Residue replacements in a minibinder against the bacterial nucleoside diphosphate kinase regulator

A phenylalanine, the only aromatic residue at the site, lay amid leucines and charged side chains on a helical surface of the bacterial nucleoside diphosphate kinase regulator. A 64-residue minibinder was modelled against this surface. All structures and binding effects described here were predicted, and none was measured.

Target sequence: MIKRKIYITEKDKVKLRNLFGKTLGMSNNDLKSMKELLEEIERAEVMTDENIDETVITMNSTFVVEDINTHKEYDYTIVYPEFADSSKNKISILAPVGTALLGYKVGDIVEWSVPAGKRKFRIKEMLYQPEAAVKSLNKVK

Starting binder sequence: SKNYMKFKDEKDFEKTMRGKIRKFKKKYGNNLKKIKEFVGYMQKKLPEKQFDKFLIYFLEVYLQ

In the starting model, the binder's second helix rested against target Phe20 and Leu24. Its third helix ran from target Lys13, Arg17 and Glu42, past Phe20 and Leu38, to Leu31 and Lys32. Every replacement below was made in the binder, and each design was built from and compared with the best design so far.

1. The replacement p.Phe51Gln was predicted to diminish binding. In the third helix, binder Phe51 had rested against target Arg17, whereas glutamine found no stable partner. The salt bridge from binder Glu48 to target Lys13 also disappeared, and both losses may have contributed.

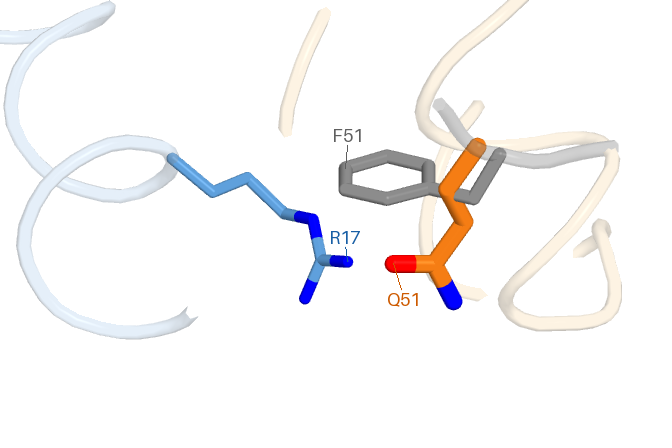
Close-up of p.Phe51Gln beside target Arg17, with the old side chain in gray, the new one in orange and the target residue in blue. These views use one predicted model apiece and draw its polar contacts as dashes; the text goes by what most predictions agree on, which may be fewer bonds.

2. Together, p.Phe51Val, p.Asp52Glu and p.Leu59Ile were predicted to diminish binding. Binder Val51 scarcely reached target Arg17, although Glu52 preserved the salt bridges to target Lys13 and Arg17. Binder Ile59 kept the contacts with target Phe20, Met34 and Lys35 and added Leu31. The reduced contact at position 51, or the low helix propensity of valine and isoleucine, may have outweighed the gains.

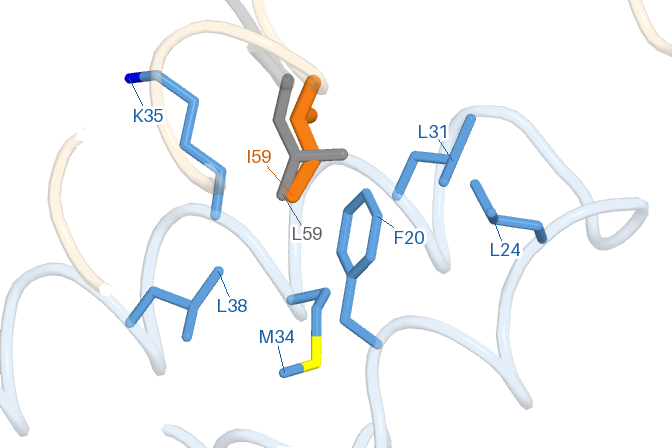
The p.Leu59Ile replacement among target Phe20, Leu31, Met34 and Lys35.

3. A design carrying p.Lys49Leu, p.Lys53Arg and p.Phe58Trp was predicted to diminish binding greatly. Binder Lys49 had hydrogen-bonded to the backbone of target Glu42, Lys53 had leaned on the same residue, and Phe58 had met target Phe20. The new binder could not be placed reliably, so crowding by the larger tryptophan remained only one possible cause.

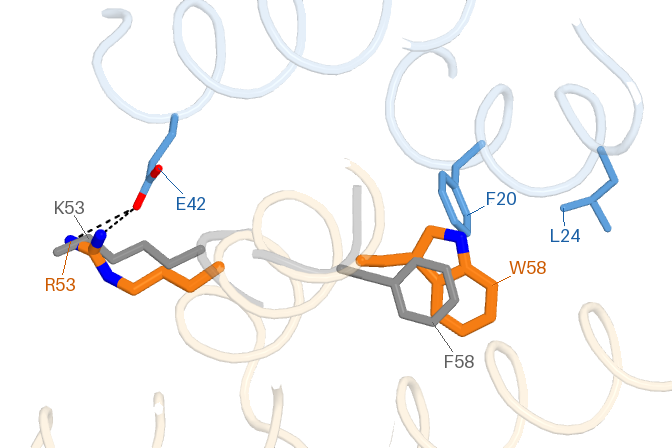
The p.Phe58Trp and p.Lys53Arg replacements with target Phe20, Leu24 and Glu42.

4. On its own, p.Glu48Gly was predicted to diminish binding. Binder Glu48 had formed salt bridges with target Lys13 and Arg17, while glycine only grazed Arg17. Removing a negative charge near target Glu10 apparently did not compensate, and the flexibility of glycine may also have loosened the third helix.

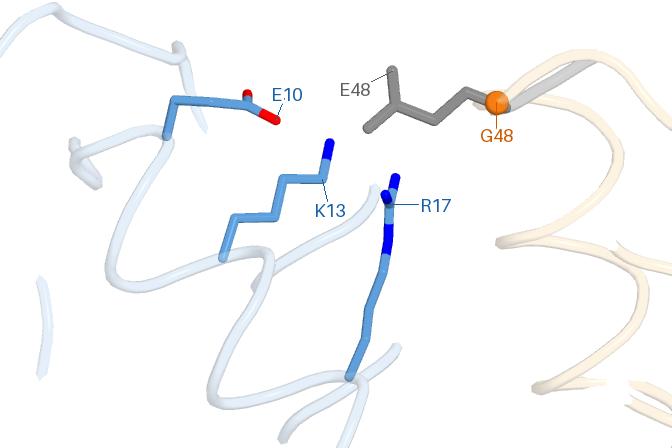
The p.Glu48Gly replacement near target Glu10, Lys13 and Arg17.

5. Binding was predicted to diminish sharply with p.Leu63Asn. Near the end of the third helix, binder Leu63 had lain against target Leu31 and Lys32, and with asparagine no dependable arrangement of the complex emerged. A short polar amide was probably a poor substitute for leucine against this hydrocarbon surface.

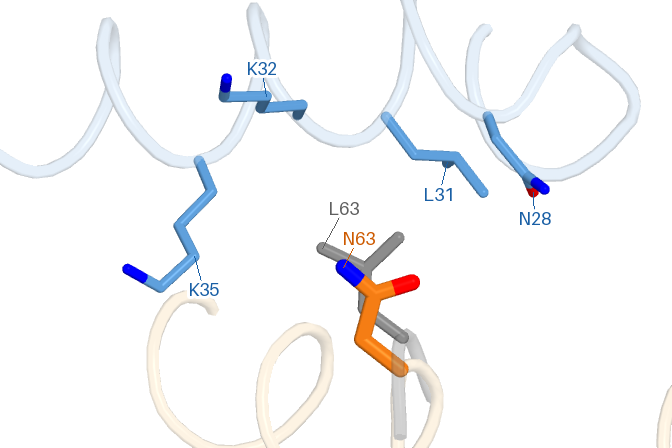
The p.Leu63Asn replacement with target Asn28, Leu31, Lys32 and Lys35.

6. The combination of p.Lys2Pro, p.Asp52Leu and p.Gln64Glu was predicted to boost binding, and it became the best design so far. Binder position 52 gave up salt bridges with target Lys13 and Arg17 and instead packed against Arg17 and Glu42, whose side chains offer nonpolar carbon stems. Positions 2 and 64, both in binder loops, had no lasting target contact before or after. Leucine was thus the likeliest contributor, although it was not tested alone.

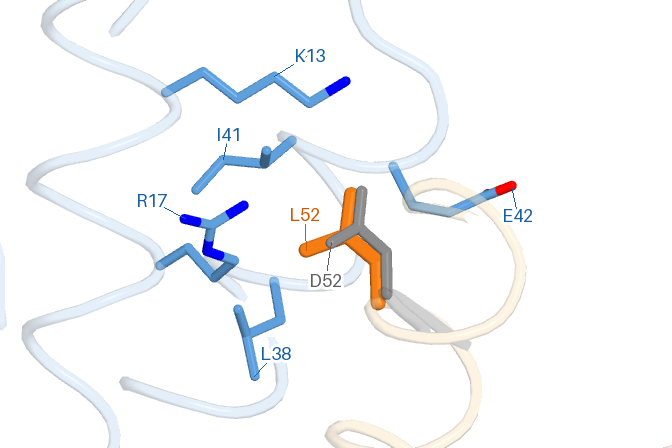
The p.Asp52Leu replacement among target Lys13, Arg17, Leu38, Ile41 and Glu42.

7. The combination of p.Leu32Lys, p.Leu52Asp and p.Val61Ile was predicted to diminish binding. Binder Asp52 recovered its salt bridges at the expense of the leucine's packing. In the second helix, Lys32 lost the contact with target Leu24 and only brushed Gly25, while binder position 61 stayed out of contact. Either loss of nonpolar packing could have been responsible.

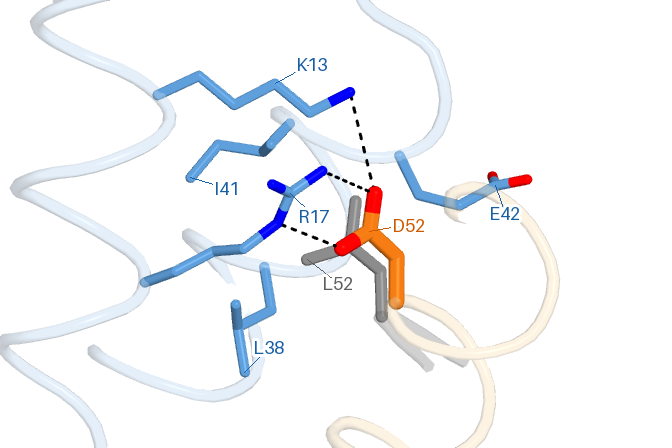
The p.Leu52Asp replacement among target Lys13, Arg17, Leu38, Ile41 and Glu42.

8. With p.Met42Phe, predicted binding was essentially unchanged. Neither side chain at this second-helix position engaged the target consistently, which probably explained the indifference. Methionine was retained.

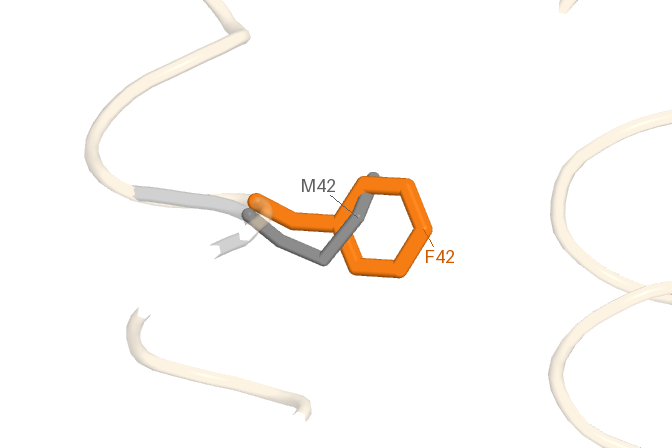
The p.Met42Phe replacement, with no target residue near enough to be drawn.

9. Introducing p.Leu55Tyr, p.Glu60Tyr and p.Leu63Glu was predicted to diminish binding severely. Binder Leu55 had touched target Phe20 and Leu38, Glu60 had paired with target Lys35, and Leu63 had covered target Asn28, Leu31 and Lys32. The new complex was too uncertain for its contacts to be read. A polar residue at position 63 was a plausible cause, as in design 5, but the tyrosines could not be excluded.

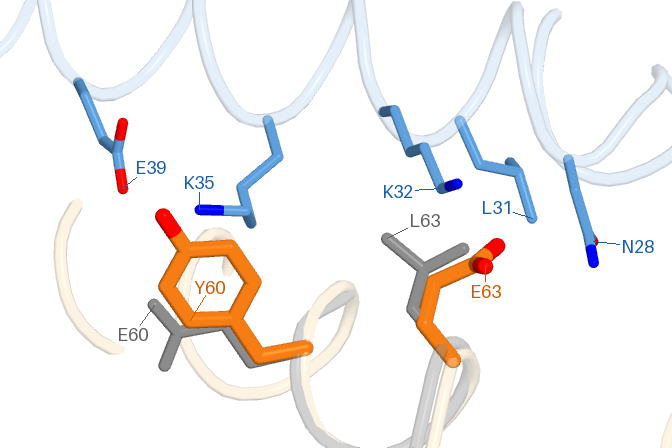
The p.Leu63Glu and p.Glu60Tyr replacements, superimposed on the earlier design's pose, near target Leu31, Lys32, Lys35 and Glu39.

10. The replacements p.Val39Ile, p.Gln43Ala and p.Ile56Phe were predicted to diminish binding by a wide margin. Previously, binder Val39 had met target Phe20, Gln43 had just reached target Arg17, and Ile56 had sat against target Leu38 and Glu39. No trustworthy placement was found afterwards. Enlarging two side chains already in contact may have overfilled the interface.

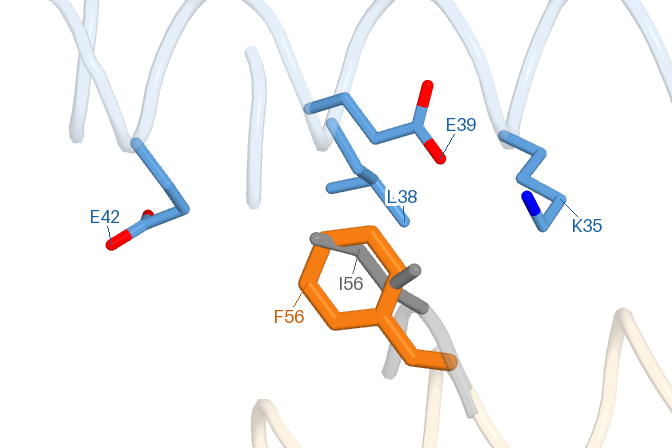
The p.Ile56Phe replacement beside target Lys35, Leu38, Glu39 and Glu42.

11. When p.Lys23Glu, p.Lys44Ser and p.Leu55Lys were combined, binding was predicted to diminish. Binder positions 23 and 44 remained outside the interface. Lys55 still reached target Phe20 but no longer Leu38, and binder Phe51 and Leu52 both lost their packing against target Arg17. A charge in this nonpolar patch probably disturbed the surrounding fit.

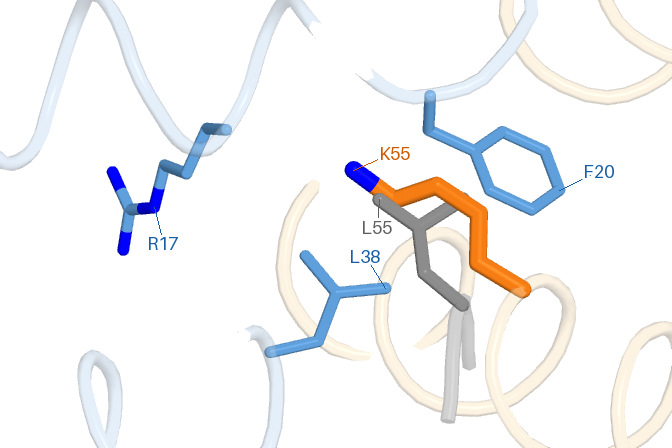
The p.Leu55Lys replacement with target Arg17, Phe20 and Leu38.

12. The single replacement p.Leu59Trp was predicted to diminish binding greatly. Binder Leu59 had nestled among target Phe20, Leu31, Met34 and Lys35, and the tryptophan design could not be positioned with confidence. The indole ring was probably too large for this space, despite its hydrophobic character.

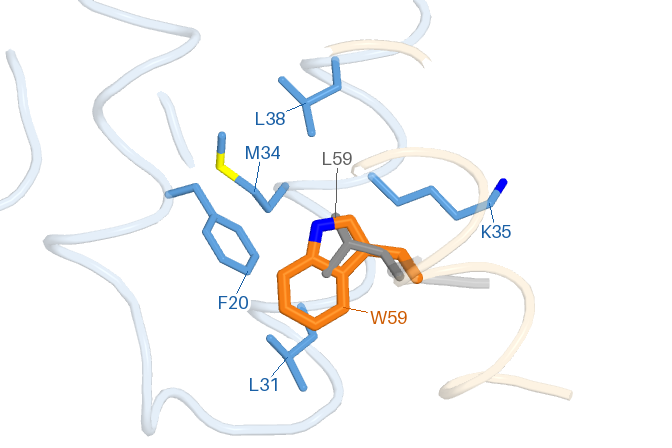
The p.Leu59Trp replacement among target Phe20, Leu31, Met34, Lys35 and Leu38.

13. The single replacement p.Ile35Met was predicted to boost binding and was carried forward. Both side chains lay against target Leu24 from the binder's second helix, so the contacts did not explain the gain. Unbranched, flexible methionine may have fitted that leucine, or the helix itself, more comfortably.

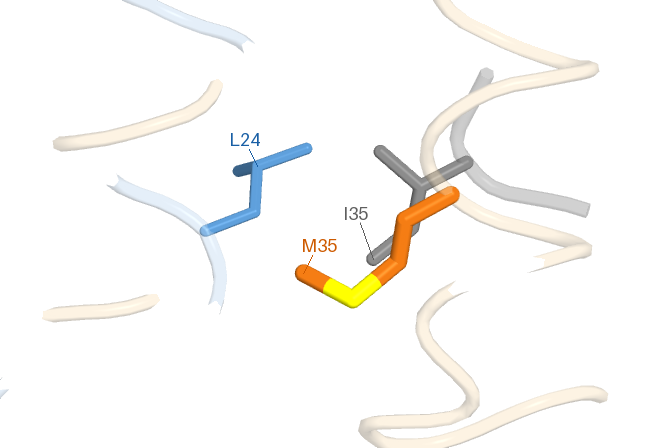
The p.Ile35Met replacement beside target Leu24.

14. A design carrying p.Phe51Ser, p.Tyr57Leu and p.Val61Ile was predicted to boost binding, and all three replacements were kept. Binder Ser51 exchanged packing against target Arg17 for a hydrogen bond to it, which neither glutamine nor valine had formed. Binder Ile56 gained contact with target Lys35 and Glu42, while Glu60 lost both its salt bridge to target Lys35 and its proximity to the like-charged Glu39. The hydrogen bond may have helped, but binder positions 57 and 61, though without steady target contacts, could have acted indirectly.

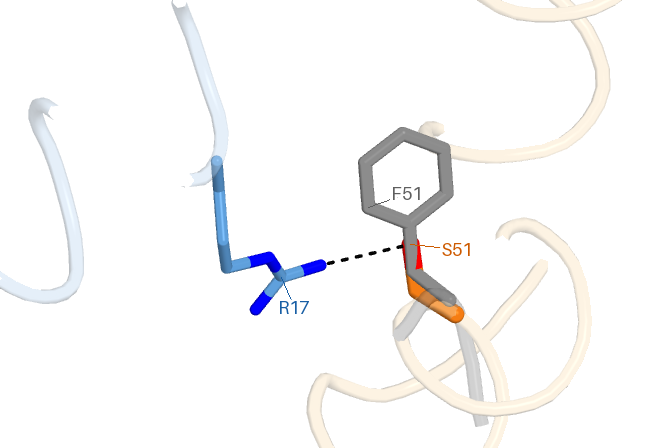
The p.Phe51Ser replacement beside target Arg17.

15. Together, p.Ser51Met, p.Glu60Pro and p.Leu63Met were predicted to diminish binding sharply. They removed the hydroxyl at binder position 51, which had bonded to target Arg17, and altered the residues facing target Lys35 and Leu31. The resulting pose was unreliable. Proline, which lacks a backbone amide hydrogen, may have distorted the third helix, although its effect was not isolated.

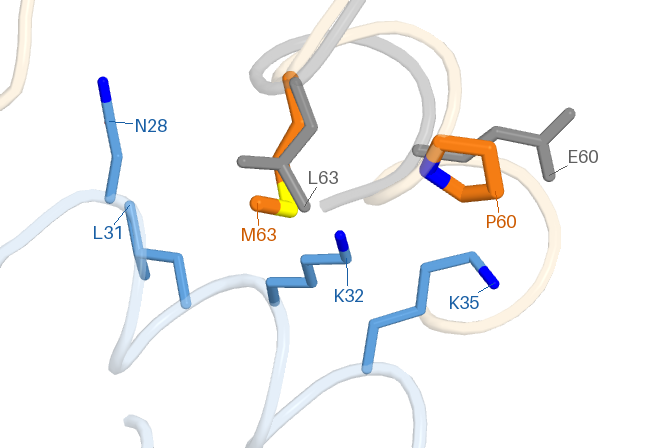
The p.Leu63Met and p.Glu60Pro replacements with target Asn28, Leu31, Lys32 and Lys35.

16. Binding was predicted to diminish greatly with p.Met35Ile, p.Ser51Phe and p.Glu60Asp. Binder Ile35 still met target Leu24, Phe51 returned to packing against target Arg17, and Asp60 formed a salt bridge with target Lys35. Binder Lys53 also paired with target Glu42. However, binder Glu48 lost its bridge to target Lys13, Leu52 its packing against target Arg17, and Phe58 its contact with target Leu24. The new ion pairs apparently did not offset these losses, and no single replacement could be blamed.

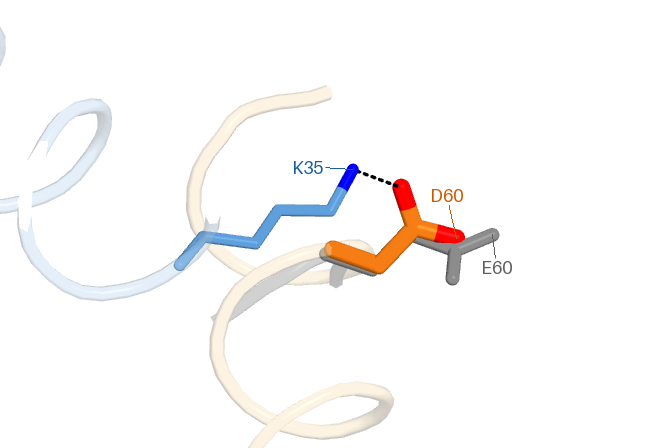
The p.Glu60Asp replacement beside target Lys35.

17. On its own, p.Phe58His was predicted to diminish binding severely. Binder Phe58 had spanned target Phe20 and Leu24, whereas histidine reached only Phe20. The bridge from binder Glu48 to target Lys13 and the contact of binder Ile56 with target Lys35 were also lost. The smaller, more polar ring probably covered this hydrophobic patch less well.

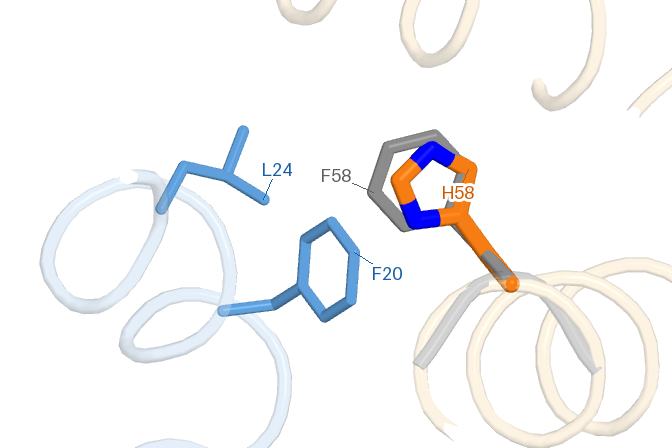
The p.Phe58His replacement with target Phe20 and Leu24.

Design 14 was the best overall, with a confidently modelled interface. Its accumulated replacements, p.Lys2Pro, p.Ile35Met, p.Phe51Ser, p.Asp52Leu, p.Tyr57Leu, p.Val61Ile and p.Gln64Glu, were together predicted to boost binding greatly over the starting design.

Final binder sequence: SPNYMKFKDEKDFEKTMRGKIRKFKKKYGNNLKKMKEFVGYMQKKLPEKQSLKFLILFLEIYLE

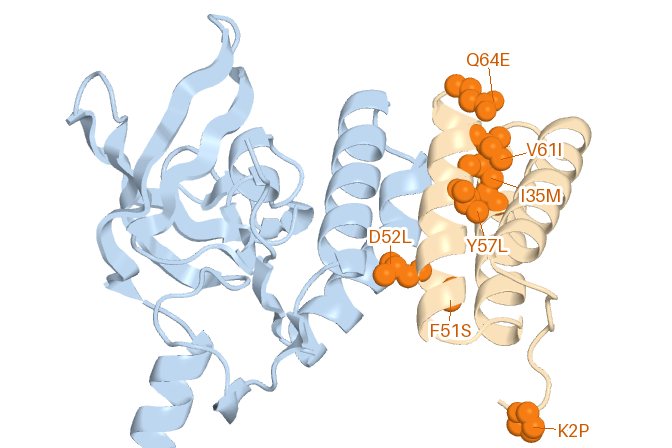
The whole final complex, with the target in pale blue, the binder in pale orange and the side chains that differ from the start as orange spheres.

The predictions favored a closely fitted hydrophobic face around target Phe20, supplied by binder Val39, Leu55, Phe58 and Leu59. Binder Leu32 and Met35 extended it over target Leu24, Leu63 covered target Leu31 and Lys32, and Leu52 and Ile56 lay against target Leu38 and Glu42. Single replacements gave the clearest support for methionine at binder position 35, phenylalanine at 58, and leucine at 59 and 63. The other nonpolar preferences rested on combined replacements.

At the positively charged edge of the site, the predictions favored an acidic side chain at binder position 48, paired with target Lys13. More tentatively, they favored a small hydrogen-bonding residue at 51 and a leucine at 52 against target Arg17. They disfavored polar or charged residues in the hydrophobic face, larger aromatic rings where side chains already fitted, glycine or proline at the tested positions of the third helix, and extra salt bridges gained at the cost of nonpolar packing.